Minibinder variants against a Saliceae histone deacetylase interacting domain-containing protein

The target was a histone deacetylase interacting domain-containing protein from Saliceae, possibly a single domain of it.

Target sequence: MAAEKVTIDHEEAVDFVRKVQKRINKEAYKDFLMTLCAYRNKWKDVADVYRDVVELFADYPDLLEGFHRFLPTSEVIADLESKLQIL

Starting binder: PSEEEVAIVRRLVNEAKNASAAAKAKVLDKLTEAAKRLSGGDPEAADRILRRFLRIMFDLQENEGVVEVTDILTQAEADSLRDRASGGSSQ

All structures and binding outcomes described here were predicted by a model, not measured.

The first variant was R51V+T74F. Binder R51, on helix 3, grazed target M34, while T74, on helix 4, rested against target V14 and V17. The model said the pair weakened the interface, so the starting design stayed the reference. No reliable pose emerged. Phenylalanine may have been too bulky beside the two valines, but neither change was tested alone.

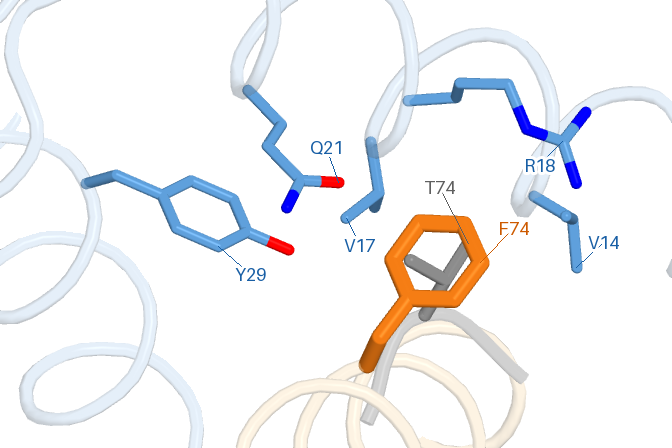
T74F beside target V14 and V17, with the old side chain gray, the new one orange and target residues blue. Each close-up shows one of several predicted models, with close polar atoms joined by dashes; the description keeps to bonds found in a majority of the models.

F58E replaced a helix 3 ring that lay against target Y29 and K30. With it in place, the binder was predicted to bind far more loosely, and F58 was retained. The complex could not be modelled with confidence, but glutamate probably could not replace the ring's broad nonpolar contact, even with a lysine nearby.

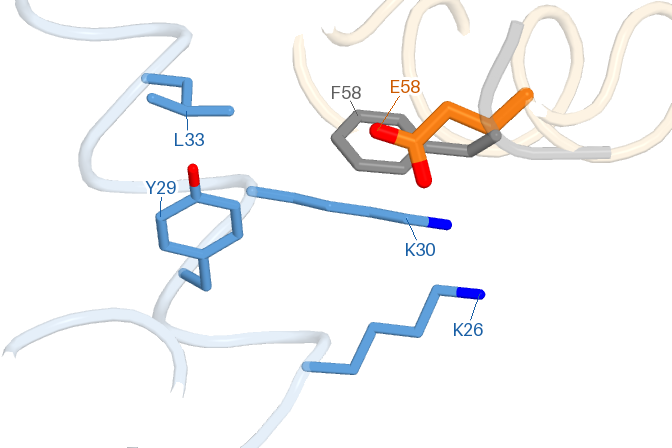
F58E near target K26, Y29, K30 and L33.

S80I changed a helix 4 serine that hydrogen-bonded to target R40. This variant was expected to bind far more avidly and became the reference. Isoleucine packed against target L36 and R40, and binder L50 gained contact with target C37. Covering the leucine and the arginine's hydrocarbon stem was apparently worth more than the hydrogen bond.

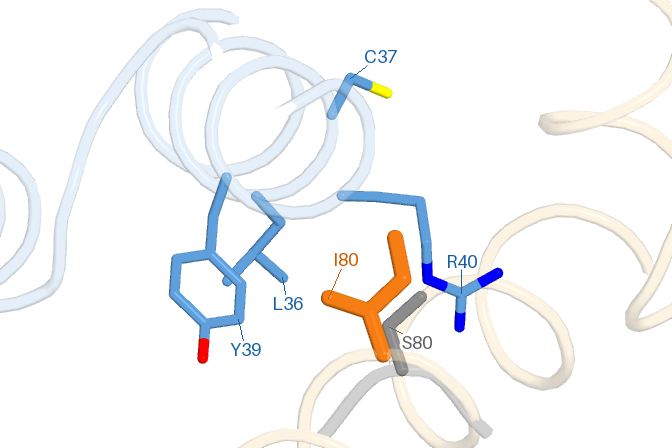
S80I among target L36, C37, Y39 and R40.

One turn along, R84M replaced an arginine lying on target Y39. Predicted affinity improved, and the change was carried forward. Methionine kept that contact and reached target V49, suggesting that the site preferred an uncharged, greasy side chain. Binder K36 and R82 also gained hydrogen bonds, to target N41 and the I8 backbone respectively.

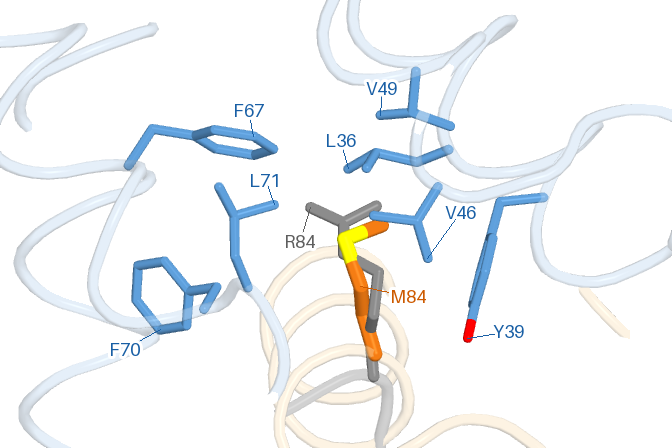
R84M with target Y39, V49, F67 and F70.

T32Y+A46V altered T32 on helix 2, which touched target N41, and A46 on helix 3, which touched target W43. The pair made little difference to modelled binding and was set aside. Tyrosine added packing and a hydrogen bond to target W43, but valine made no steady contact and binder K36 lost its bond to target N41. Gains and losses may have cancelled.

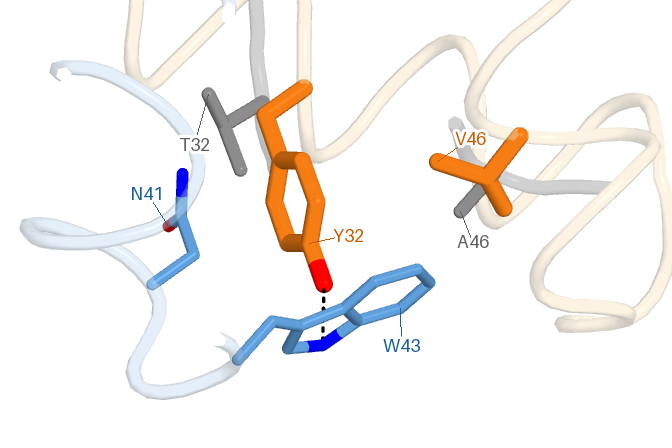
T32Y+A46V beside target N41 and W43.

M84D exchanged the methionine contacting target Y39 and V49 for aspartate. According to the model, this greatly weakened the interface, and M84 stayed. Aspartate touched and hydrogen-bonded to target Y39 but did not reach V49, and the recently gained hydrogen bonds from binder K36 and R82 disappeared. Placing a short, charged group in nonpolar surroundings was the likely cost.

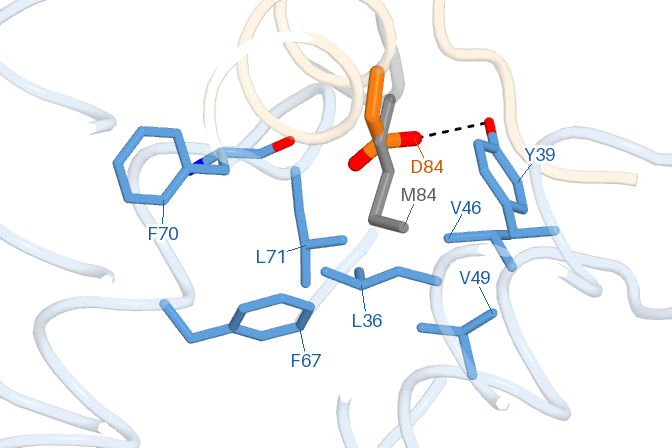
M84D with target Y39, V49, F67 and F70.

E77M+R82D changed two helix 4 residues. E77 lay against target V17, Y29, L33 and L36 and hydrogen-bonded to that tyrosine, while R82 touched target I8, H10 and A13. With both changes made, the binder was predicted to bind much as before, and neither was kept. Methionine added target F32 but gave up the hydrogen bond, aspartate engaged only target H10, and binder L50 lost target M34 and C37. A gain at one site could have masked a loss at another.

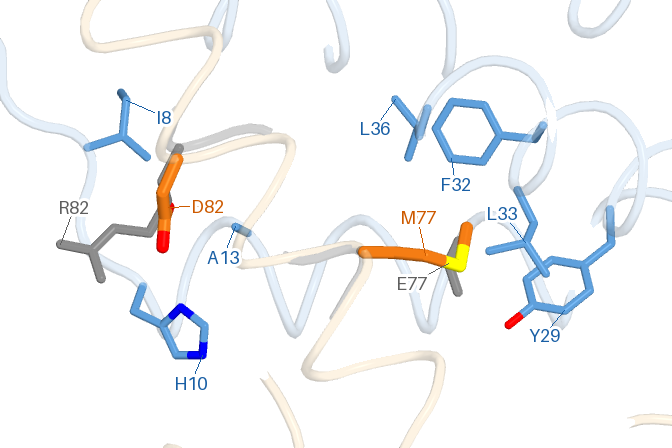
E77M+R82D near target I8, H10, Y29, F32 and L33.

D47Q+E77A paired a change on helix 3, where D47 only brushed target M34 and W43, with removal of the same glutamate from among target V17, Y29, L33 and L36. The variant was expected to bind more avidly than the reference and replaced it. Glutamine settled against target W43, as did binder T32 and K36, while alanine touched only target V17. Removing a charge from a nonpolar patch or enclosing the tryptophan could each have helped, and their effects were not separated.

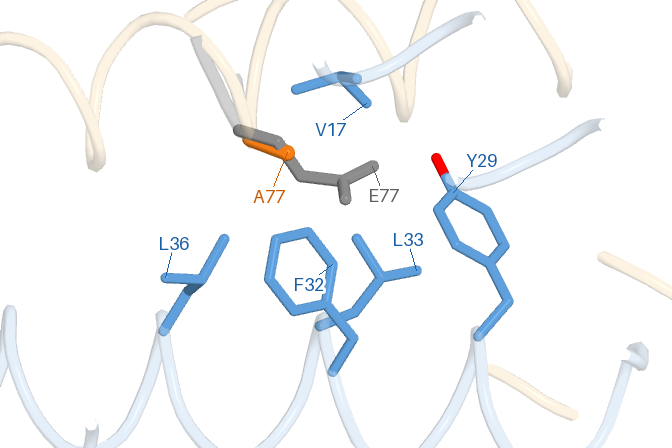
E77A among target V17, Y29, F32, L33 and L36.

D79L replaced a helix 4 aspartate that formed a salt bridge with target R40. Computed affinity was essentially unchanged, and the reference stood. Leucine hardly met the arginine, which suggested that this bridge contributed little.

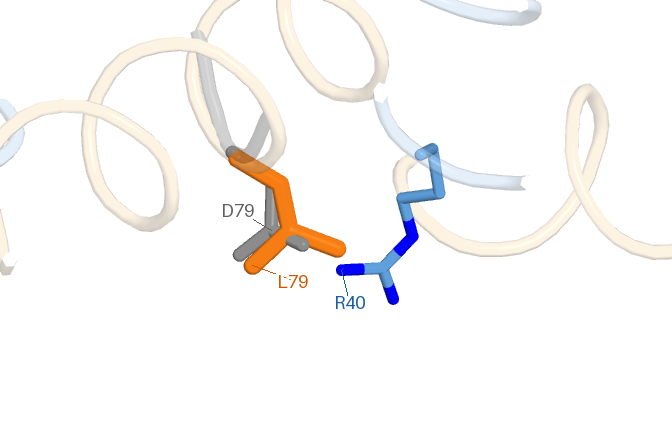
D79L beside target R40.

M84Q put glutamine in place of the methionine on target Y39 and V49. It hurt predicted binding badly and was dropped. There was no trustworthy pose to inspect, but the two side chains are similar in length, so polarity was a likelier cause than reach.

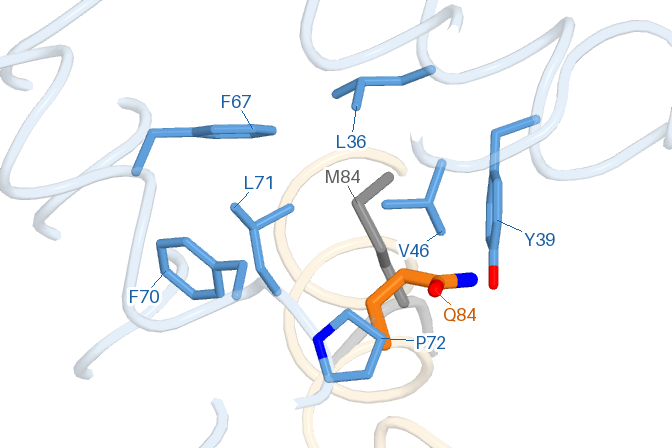
M84Q, overlaid on the reference pose, near target L36, Y39, F67 and F70.

D29E+R51K conserved both charges. Binder D29, on helix 2, paired with target R40, and R51 paired with target D31 while touching K30 and M34. The model rated the interface about equal, and the changes were not adopted. Both salt bridges survived, which probably explained the result, although lysine no longer touched target K30.

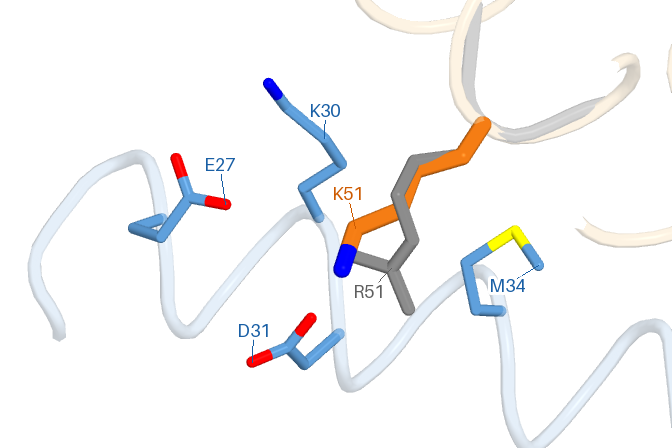
R51K near target E27, K30, D31 and M34.

Q47F placed a ring where glutamine met target W43. Once it was introduced, the binder was computed to hold the target about as before, so Q47 remained. Phenylalanine reached target M34 and A38 as well as W43. The contacts did not explain why this broader packing brought no benefit.

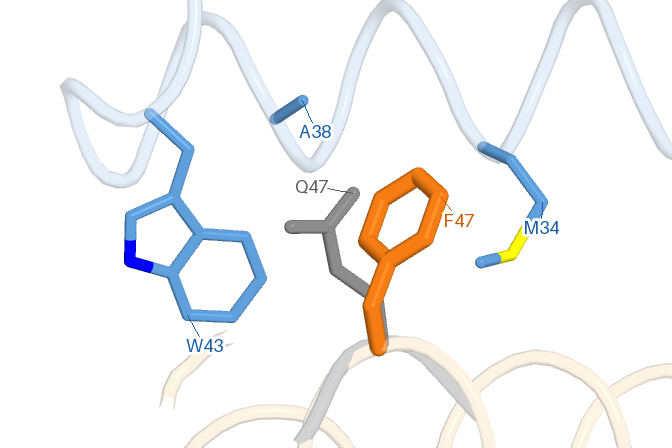
Q47F with target M34, A38 and W43.

T32L changed the threonine lying against target N41 and W43. The variant was expected to bind about as well as the reference and was not carried forward. Leucine kept both neighbours and added target C37. Together with the earlier tyrosine, this pointed to a tolerant position.

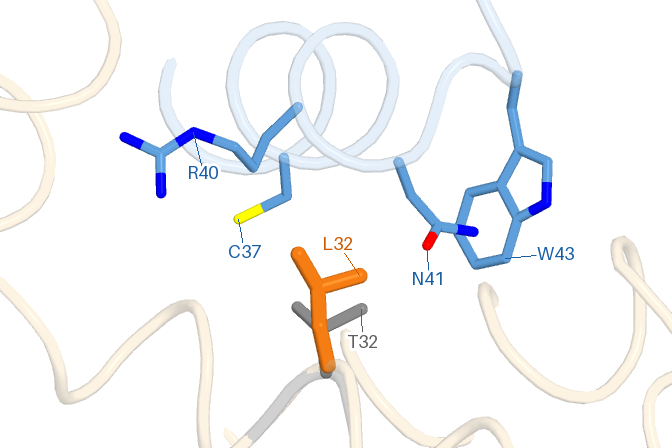
T32L near target C37, R40, N41 and W43.

D29E+R82Y altered the aspartate bridged to target R40 and the arginine that bonded to the target's I8 backbone and touched D9, H10 and A13. Predicted affinity stayed about level, leaving the reference in place. Glutamate scarcely reached target R40 this time, tyrosine lay along target I8, D9 and H10, and binder Q75 and M84 lost target H10 and V49 respectively. Neither the original salt bridge nor the backbone bond seemed essential.

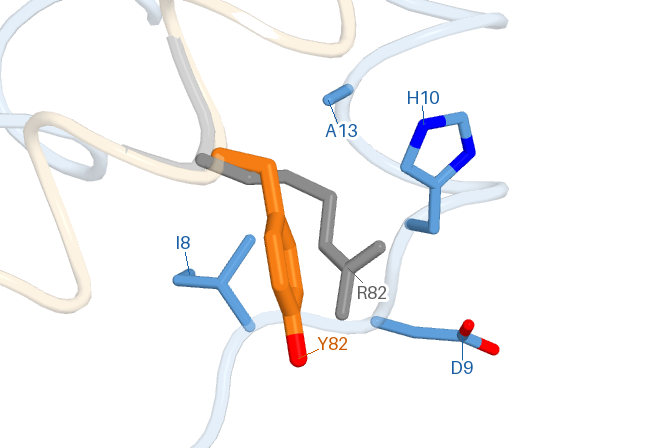
R82Y beside target I8, D9, H10 and A13.

D29Y+M84I again changed the partner of target R40, along with the methionine on target Y39 and V49. It did little to modelled binding and was not kept. The new tyrosine only skimmed target R40, and isoleucine held Y39 without V49. Given the aspartate and glutamine results, nonpolar character at binder position 84 appeared to matter more than reaching that valine.

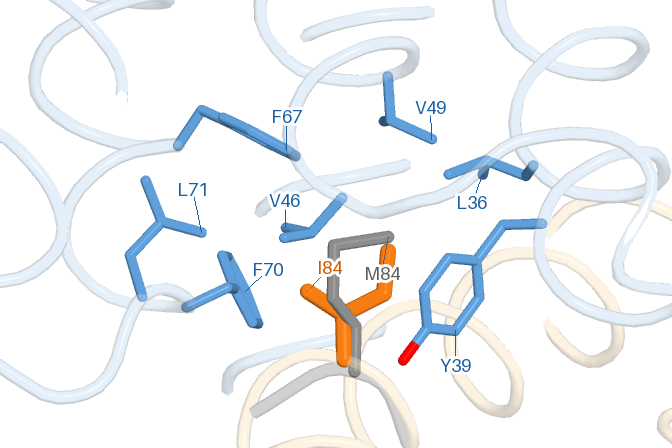
M84I with target Y39, V49, F67 and F70.

Q75L+L81F changed two helix 4 residues: Q75 hydrogen-bonded to target H10, and L81 sat among target F16, L36, F67 and F70. The model indicated a weaker interface, and both originals were retained. The new leucine lost the hydrogen bond, phenylalanine added target V17 and F32, and binder R82 lost its hold on target I8 and A13. The ring may have crowded a site that leucine already filled, though Q75L could also have been responsible.

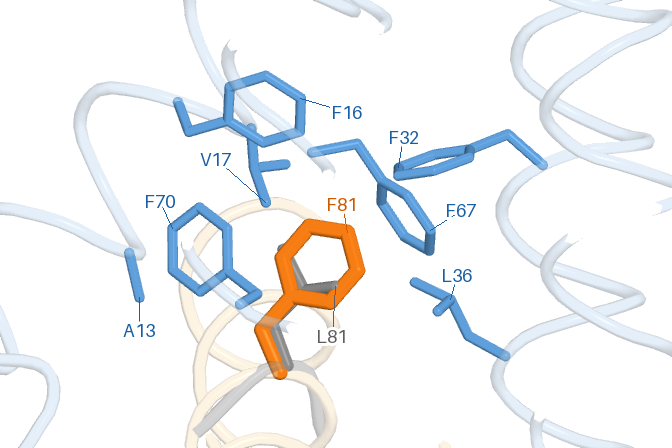
L81F among target F16, V17, F32, L36, F67 and F70.

D79S put serine in place of the helix 4 aspartate paired with target R40. With this change, the binder was predicted to bind about as before, and the reference was kept. A hydrogen bond to the arginine replaced the salt bridge, again suggesting that the charge was dispensable.

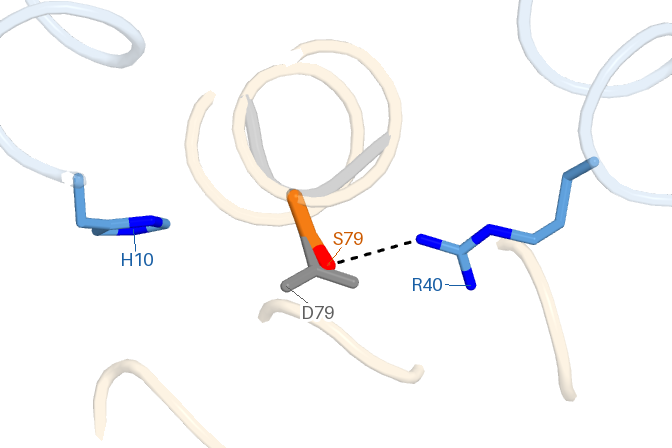
D79S near target H10 and R40.

The best design overall carried D47Q+E77A+S80I+R84M. It was predicted to bind far better than the start, with a confidently modelled interface.

Final binder: PSEEEVAIVRRLVNEAKNASAAAKAKVLDKLTEAAKRLSGGDPEAAQRILRRFLRIMFDLQENEGVVEVTDILTQAAADILRDMASGGSSQ

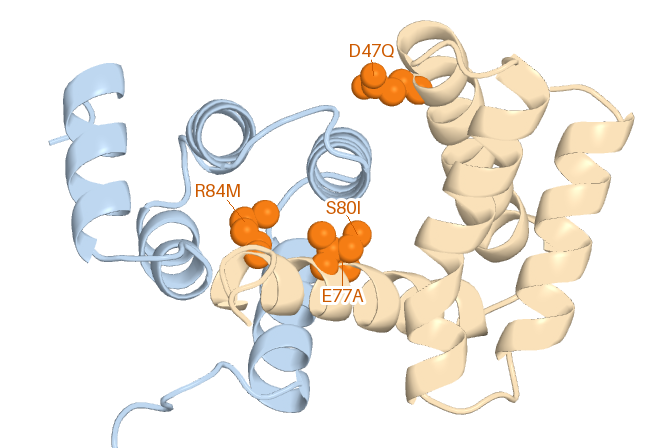
The final complex, with the target pale blue, the binder pale orange and side chains that differ from the start as orange spheres.

The predictions favored a nonpolar face on binder helix 4. The clearest evidence was for isoleucine at position 80, against target L36 and R40, and methionine at 84, against target Y39. Isoleucine at 84 appeared acceptable in a paired change, whereas aspartate and glutamine were strongly disfavored. On helix 3, the predictions favored keeping F58 against target Y29 and K30 over placing an acid there.

Less certainly, because the changes came in pairs, they favored binder Q47 with a small A77, and argued against R51V+T74F and Q75L+L81F, both of which put a larger ring on helix 4. Extra bulk at binder positions 32 and 47 brought no further predicted gain, and the salt bridges from positions 29 and 79 to target R40 each seemed optional. The modelled target mainly rewarded moderately sized hydrophobic side chains over its patch around L36 and Y39.